Biochemist: This largely helical site mixes exposed carboxylates with lysines and hydrophobic patches. How does an antibody cover it without burying unpaired charge? The target is the Microbotryum protein BZ3500_MvSof-1268-A1-R1_Chr1-3g01718, possibly one domain of it: MLMGSLDCLSHGLKLPATAQLVYCSGQIHSENGPGGTVVVQGSTADKTKMIIGNLEKVLKAGGSSLTQLVKVNIYITSFDFFGEMNEIYNELIPNPKPPRTCVCVKDLPFGAQIEIECTGWTED

The starting Fv, numbered sequentially along each chain, is: VH: EVQLQQSGPELVKPGASVKISCKASGYNVTYYAMNWMKQSPEKSLEWIGEIDFSSGKTTDNQKFKAKATLTVDKSSSTAYMQLKSLTSEDSAVYYCARFSFKYWGQGTSVTVSS VL: DIVLTQSPASLAVSLGQRATISCRASESVSVSVKSFLQWYQQKPGQPPKVLIYAASKLASGVPARFSGSGSGTDFSLNIHPVEEDDIAMYFCQQTYKTPYTFGGGTKLEIK

Predicted complex (target, then binder):
């Protein structure tokens, strides 16, 4: 099975004109420490959990949430990560799933293997 | 249907090595890491590590890094775990399981006898 | 490493009654509102069988008399009503971060 499984996405989403959008920068599996940003060691599952946790923090700061996603874009450096990443994604991202794209890219910042960006929505 | 079939029981002498196999069927093995666990008699399960079938990349429990080596053969959908420098403390049942631990192999008993 | 402490180590329960097994994690095993904690049943000579995943979700084919609850660091497995077939060892497991770890186990017996 290639990316874009129906278990992990909806085909589309439409919003009312009064909705506000929250654009989140892409998140990688990193943390801040005394020496700066460091990518996390561990399984693909570990990395995916950290990334989605970081996205949730950004969404909440904007008054949005994981239940109010418009679009998710996933960038991986190898399809070796796809199945395990998908299982964590499906657990953490609430139903109904937002529209999603996943592509394989050559490189990511700091030698990261997974990066996820999203757009959320909010009202008021 | 997903099946994980492990190699049979091993009786080995101290200091030897053993290689346990886990053959996967019923799914695309490149989508899921294979995990290995140790269960000693009357003890809890311990996670040894995981391995990706395509890349051979591992995530290892530091406790077992010197003891266990994980490998894969993608063409045969088979994962392997080699245990080296065996002692009586390595006598246990060893399991493979596919992430997210819904599917387990039947177990491989390793007995290290002096 | 995340330590999972199960209690009790052994439990004897009458048929038809309730069994409750506790699992406490040394640190949170949750991301957002989701907990990465599983419960397994293991009978002699068999591999573990998943009963509950994500703290409270019932695995396919598992009877509804099994239930899980909890969040953060404190989790429980509940079996009600207890049946003869439930004689087994029970383990919790966290998959929040590597190394993945298991609780010490609880032996359930019928008295």
């Amino acid at each position: 099975m290639l990316m874009g499984s129906l278990d992990c996405l909806s085909h589309g989403l439409k919003l009312p004109a009064t909705a506000q959008l929250v654009y989140c920068s892409g998140q990688i599996h990193s943390e801040n420490g005394p020496g700066g940003t460091v990518v996390v060691q561990g399984s693909t599952a570990d990395k995916t959990k950290m990334i989605i946790g970081n996205l949730e923090k950004v969404l909440k700061a904007g008054g949005s949430s994981l239940t109010q996603l418009v679009k998710v874009n996933i960038y991986i450096t190898s399809f070796d990560f796809f199945g395990e990443m998908n299982e964590i994604y499906n657990e953490l991202i609430p139903n109904p799933k937002p529209p999603r794209t996943c592509v394989c890219v050559k490189d990511l910042p700091f030698g990261a293997q997974i990066e996820i960006e999203c757009t959320g929505w909010t009202e008021d | 249907e997903v099946q994980l079939q492990q190699s049979g029981p091993e009786l080995v002498k101290p200091g030897a090595s053993v290689k346990i196999s886990c053959k996967a069927s019923g799914y695309n093995v490149t989508y899921y890491a294979m995990n290995w666990m140790k269960q000693s008699p009357e003890k809890s399960l311990e996670w040894i590590g995981e391995i990706d079938f395509s890349s051979g990349k591992t995530t290892d429990n530091q406790k077992f890094k010197a003891k266990a080596t994980l490998t894969v053969d993608k063409s045969s959908s088979t994962a392997y775990m080699q245990l080296k420098s065996l002692t009586s403390e390595d006598s246990a049942v060893y399991y493979c399981a596919r992430f997210s631990f819904k599917y387990w192999g039947q177990g491989t008993s390793v007995t290290v006898s002096s | 490493d995340i330590v999972l402490t199960q209690s009790p180590a052994s439990l004897a329960v009458s048929l038809g009654q309730r069994a409750t097994i506790s699992c406490r994690a040394s640190e949170s095993v949750s991301v957002s509102v989701k907990s990465f904690l599983q419960w397994y049943q293991q009978k002699p000579g068999q591999p573990p069988k998943v009963l509950i995943y994500a703290a409270s979700k019932l695995a396919s084919g598992v009877p509804a008399r099994f239930s899980g609850s909890g969040s953060g660091t404190d989790f429980s497995l509940n079996i009600h009503p207890v049946e003869e077939d439930d004689i087994a060892m029970y383990f919790c497991q966290q998959t929040y971060k590597t190394p993945y770890t298991f609780g010490g186990g609880t032996k359930l017996e019928i008295k």

Structural biologist: Every structure and binding effect here is predicted, not measured.

Biochemist: Take heavy-chain T30F/light-chain T98N. T30 grazes target F79 and D80; T98 hydrogen-bonds and packs against target D46. Does this hurt or help?

Structural biologist: It hurts predicted binding badly. No reliable pose emerges, so neither swap can be singled out.

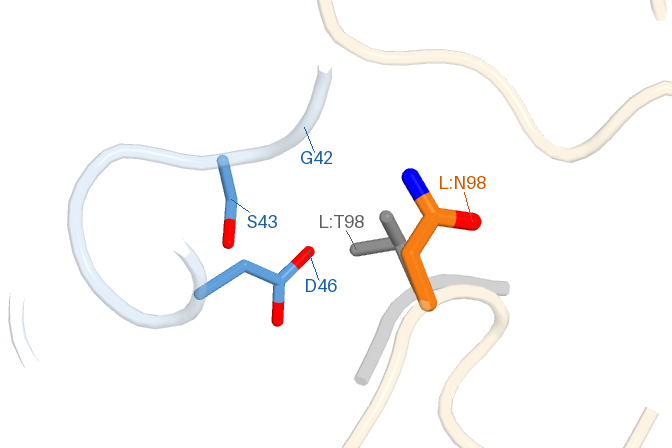
Light-chain T98N near target G42, S43 and D46, with the old side chain gray, the new orange and target residues blue. These views use one predicted model apiece and draw its polar contacts as dashes; only those that persist from model to model count as bonds in the text.

Biochemist: Does heavy-chain A33S/light-chain K97W disrupt association? A33 brushes target E84, and K97 skims target D46 and K49.

Structural biologist: No, modelled association improves, making this the running best. S33 hydrogen-bonds to E84, while W97 lies against target V40, D46 and M50. Both probably turn marginal contacts into useful ones.

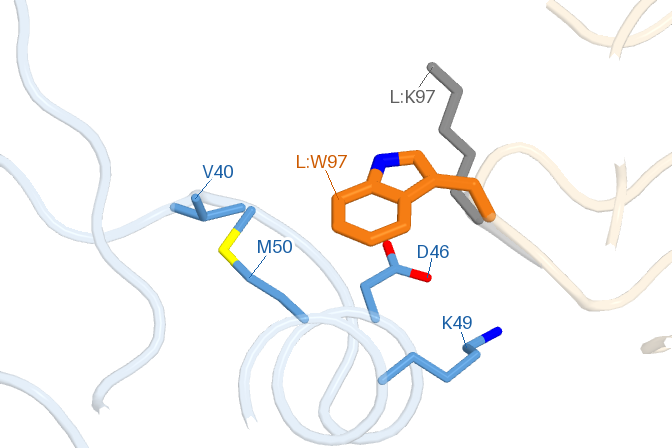
Light-chain K97W with target V40, D46, K49 and M50.

Biochemist: How would you classify heavy-chain R98G/light-chain T98W? R98 forms a salt bridge with target E87; T98 holds target D46.

Structural biologist: Strongly detrimental to predicted affinity, with no trustworthy pose. Glycine cannot pair with a carboxylate, and tryptophan may be too bulky.

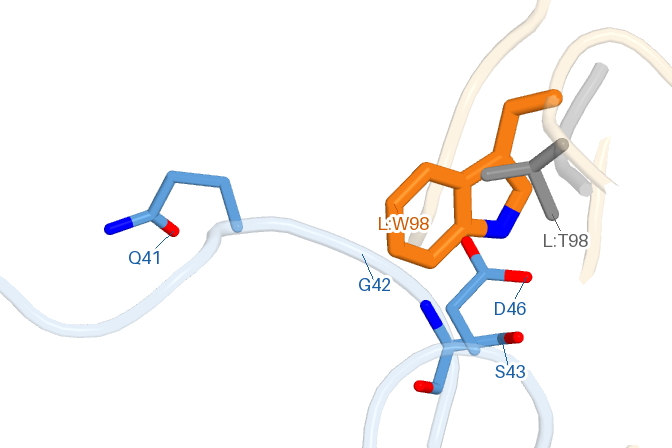
Light-chain T98W, laid onto the earlier pose, with target Q41, G42, S43 and D46.

Biochemist: And heavy-chain R98K/light-chain W97Y, changing that bridge to E87 and the ring against V40, D46 and M50?

Structural biologist: Predicted binding suffers greatly. Lysine keeps the bridge, though heavy-chain S100 loses its bond to E87. Tyrosine bonds to target Q41's backbone but leaves V40 and M50, perhaps sacrificing valuable hydrophobic cover.

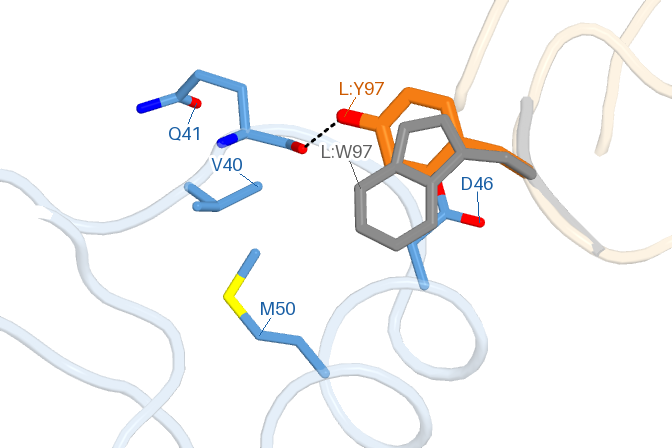
Light-chain W97Y with target V40, Q41, D46 and M50.

Biochemist: Is heavy-chain S55G/light-chain S32R disruptive? S55 just reaches target D80; S32 hydrogen-bonds to target E56.

Structural biologist: Yes, severely, in the prediction. Arginine might seem suited to glutamate, but without a dependable pose the cause stays open.

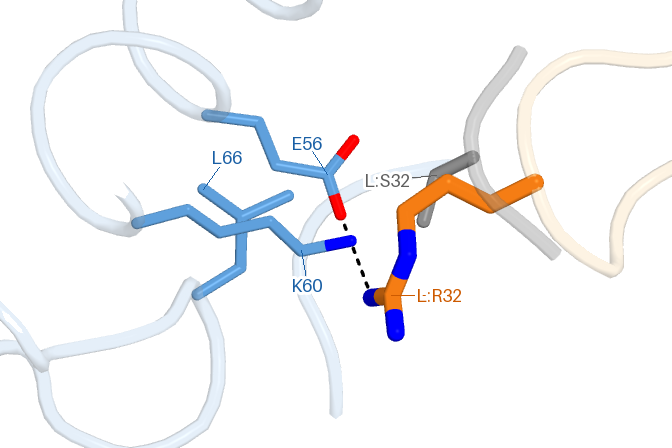
Light-chain S32R with target E56, K60 and L66.

Biochemist: What about heavy-chain Y31Q/Y32F? Y31 rests on target F79 and F82, with backbone bonds to G83 and E84. Y32 covers G83, E84 and E87, hydrogen-bonding to the last.

Structural biologist: Enhancing for computed affinity, and the new running best. Q31 adds bonds to the F79 and G83 backbones, while F32 still covers G83 and E87. Glutamine's amide may suit that exposed backbone.

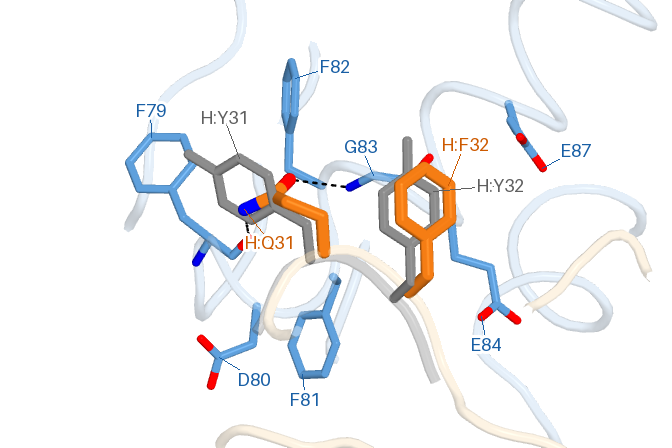
Heavy-chain Y31Q/Y32F with target F79, D80, F81, F82, G83, E84 and E87.

Biochemist: Does heavy-chain S54G/light-chain T98S hurt or help? They pack and hydrogen-bond against target D80 and D46, respectively.

Structural biologist: It helps predicted binding and becomes the running best. G54 nearly releases D80, while S98 keeps its D46 bonds. Light-chain Y100 now bonds to D46 too, and heavy-chain K57 to target Q113. Smaller residues may let the loops settle.

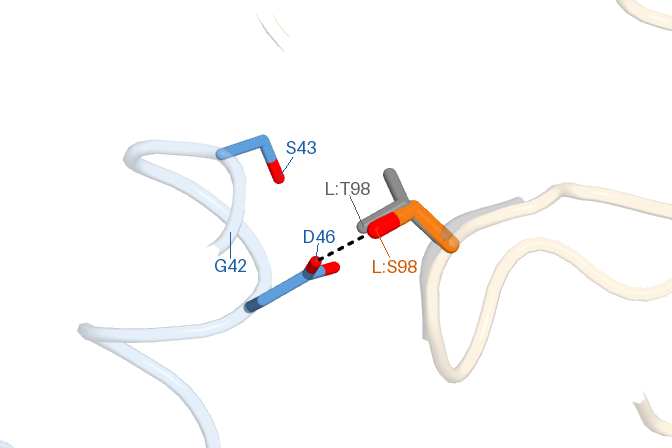
Light-chain T98S with target G42, S43 and D46.

Biochemist: Does heavy-chain E50Y/light-chain V31L disturb association? E50 touches target S43 and sits near like-charged E84; V31 contacts target K49 and L92.

Structural biologist: Yes, modelled association weakens. Y50 bonds to S43 and L31 also reaches target G53, but heavy-chain K57's bond to Q113 and a Q31 backbone bond disappear. These contacts offer no clear explanation.

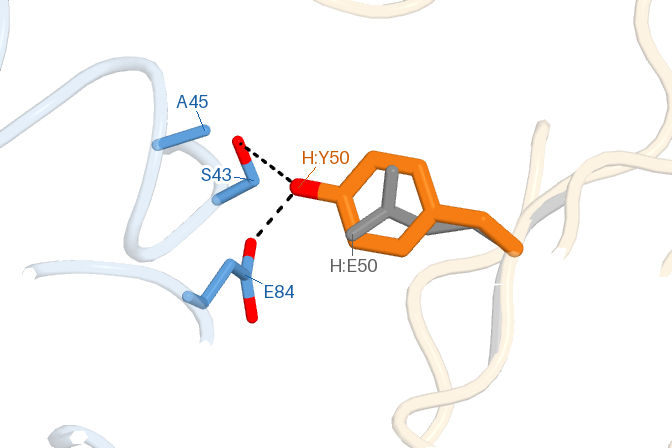
Heavy-chain E50Y with target S43, A45 and E84, the old binder laid onto the new pose.

Biochemist: Classify heavy-chain Q31E/S100T. Q31 packs against target F82 and makes backbone bonds to G83 and E84; S100 bonds to target E87.

Structural biologist: Detrimental to expected affinity. E31 keeps the backbone bonds but leaves F82, and T100 merely touches E87. The lost interactions, or extra negative charge on an acidic face, could be responsible.

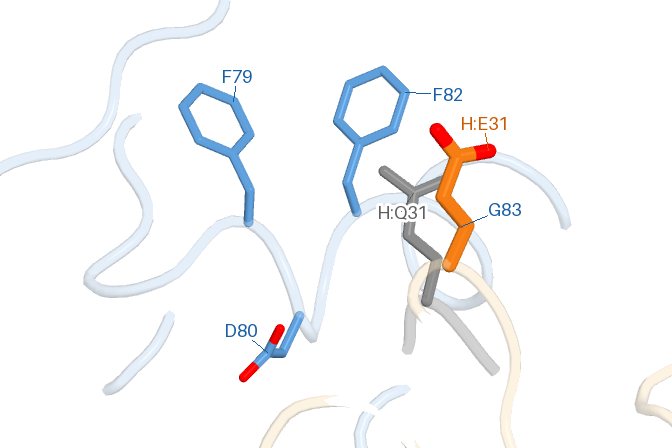
Heavy-chain Q31E with target F79, D80, F82 and G83.

Biochemist: What does heavy-chain E50P/light-chain F36H do? E50 adjoins target S43 and E84; F36 lies across target K49, E91 and L92.

Structural biologist: It sharply hurts predicted binding, leaving no credible pose. Proline may distort its strand, and histidine offers a less hydrophobic face.

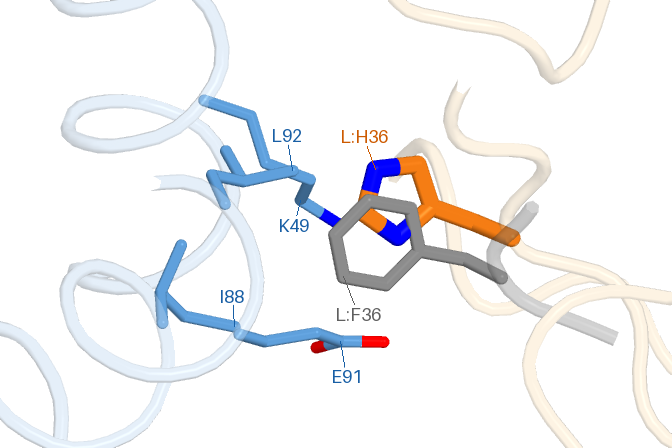
Light-chain F36H with target K49, I88, E91 and L92.

Biochemist: Does light-chain F36E/Y100R disrupt association? Besides that same ring, it replaces a tyrosine bonded to target S43 and D46.

Structural biologist: Yes, greatly, as modelled. E36 pairs with target K49 but approaches E91; R100 pairs with D46 but approaches K49. Repulsion probably offsets each bridge. F36's contact with L92 also goes, as does light-chain K57's bridge to E91.

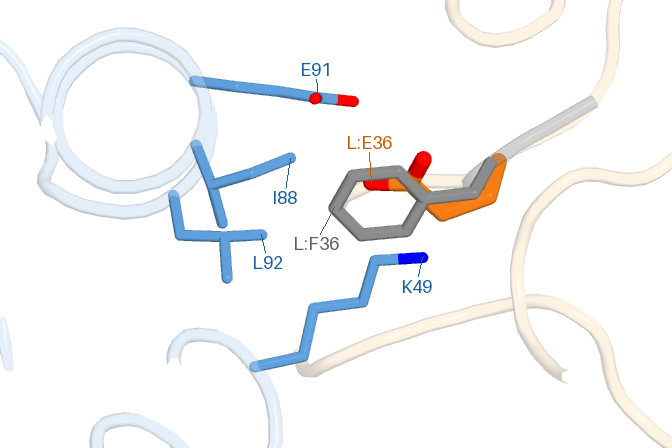
Light-chain F36E with target K49, I88, E91 and L92.

Biochemist: Where does heavy-chain E50Y/F99Y fall? E50 is beside target S43 and E84; F99 nestles against target A45, E84 and I88.

Structural biologist: Predicted affinity is enhanced, so this becomes the running best. Y50 removes a like charge, packing and backbone-bonding against target G42 and S43. Y99 keeps its packing and adds a bond to K49. Since E50Y also appears in the weaker V31L variant, its partner swap seems to matter.

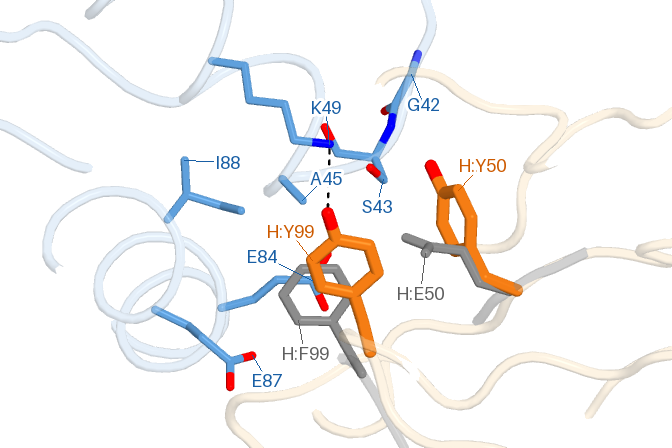
Heavy-chain E50Y/F99Y with target G42, S43, A45, K49, E84, E87 and I88.

Biochemist: Does heavy-chain S55G/light-chain F36R hurt or help? S55 grazes target D80; F36 spans target K49, E91 and L92.

Structural biologist: It hurts considerably in the prediction. G55 gains a backbone bond to D80. R36 bridges to E91, but light-chain K57 loses that bridge, and arginine sits near positive K49 while abandoning L92. This patch seems to prefer a neutral ring.

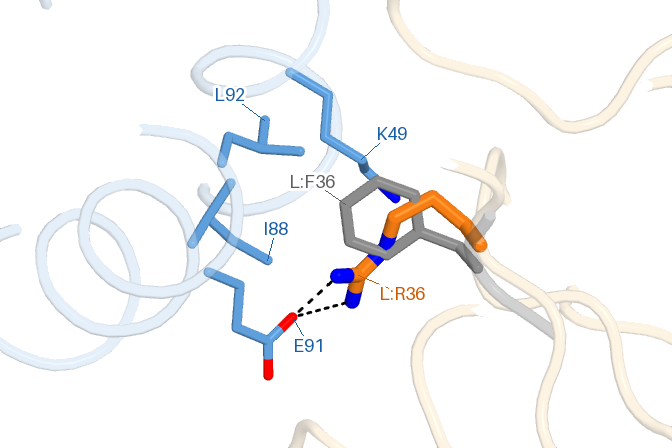
Light-chain F36R with target K49, I88, E91 and L92.

Biochemist: Is heavy-chain S55R/light-chain S98D disruptive? S55 skims target D80; S98 grips target D46 through backbone and hydroxyl.

Structural biologist: Yes, computed association declines. R55 reaches target F81, but D98 keeps only the backbone bond and sets carboxylate beside carboxylate, a likely penalty.

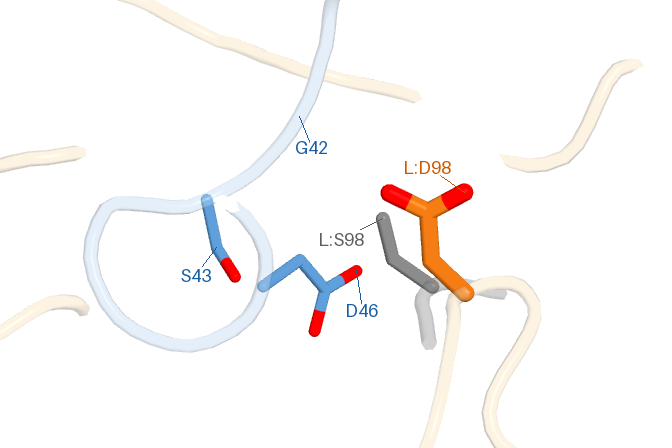
Light-chain S98D with target G42, S43 and D46.

Biochemist: Classify light-chain W97Y/S98H. W97 covers target V40, D46 and M50; S98 bonds to D46.

Structural biologist: Highly detrimental to predicted affinity, and the pose is uncertain. Lost cover or crowding around D46 could contribute.

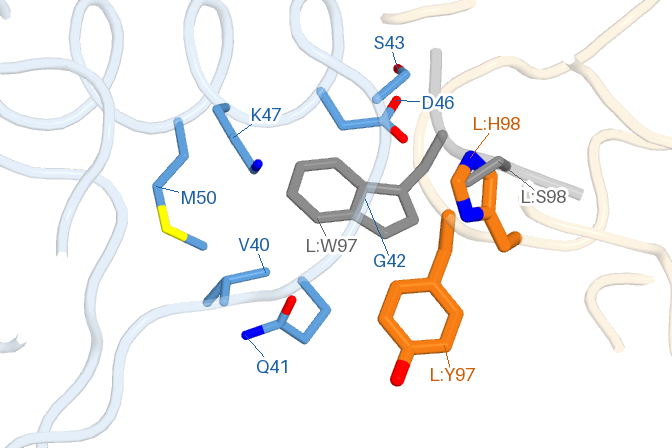
Light-chain W97Y/S98H with target V40, Q41, G42, S43, D46, K47 and M50.

Biochemist: And light-chain Y96F/Y100S? Y96's backbone bonds to target K49; Y100 bonds to target S43 and D46 and leans on D46.

Structural biologist: Modelled binding drops steeply. F96 keeps its bond, but S100 makes no stable contact, and heavy-chain Y99's bond to K49 is among other losses. Serine is probably too short.

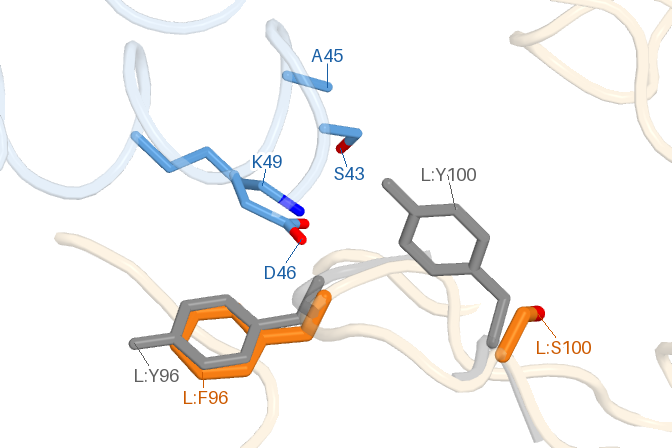
Light-chain Y96F/Y100S with target S43, A45, D46 and K49.

Biochemist: Which design is best overall?

Structural biologist: The one carrying heavy-chain Y31Q/Y32F/A33S/E50Y/S54G/F99Y and light-chain K97W/T98S. It is predicted to bind far better than the start, with a confidently modelled interface: VH: EVQLQQSGPELVKPGASVKISCKASGYNVTQFSMNWMKQSPEKSLEWIGYIDFGSGKTTDNQKFKAKATLTVDKSSSTAYMQLKSLTSEDSAVYYCARYSFKYWGQGTSVTVSS VL: DIVLTQSPASLAVSLGQRATISCRASESVSVSVKSFLQWYQQKPGQPPKVLIYAASKLASGVPARFSGSGSGTDFSLNIHPVEEDDIAMYFCQQTYWSPYTFGGGTKLEIK

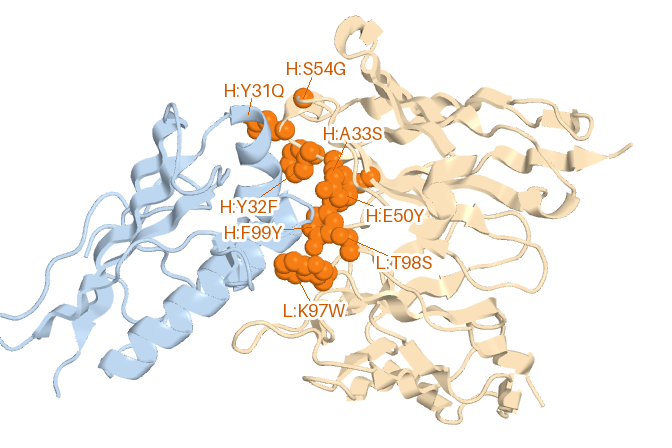
The final complex, target pale blue and binder pale orange, with changed side chains as orange spheres.

Biochemist: So what does this target want?

Structural biologist: With swaps always paired, individual preferences are inferences. The predictions favor aromatic cover: light-chain W97 over target V40 and M50, light-chain F36 over K49 and L92, and heavy-chain F32 over G83 and E87. They favor tyrosines that both pack and hydrogen-bond, at heavy-chain 50 and 99 and light-chain 100.

Target carboxylates suit small hydroxyls: heavy-chain S33 at E84, heavy-chain S100 at E87, and light-chain S98 at D46. The predictions also favor neutral heavy-chain Q31 beside F82, and keeping the bridges from heavy-chain R98 to E87 and light-chain K57 to E91. They discourage bulk or acid at light-chain 98, shrinking the key rings, and adding charges where a salt bridge brings a like-charged neighbor.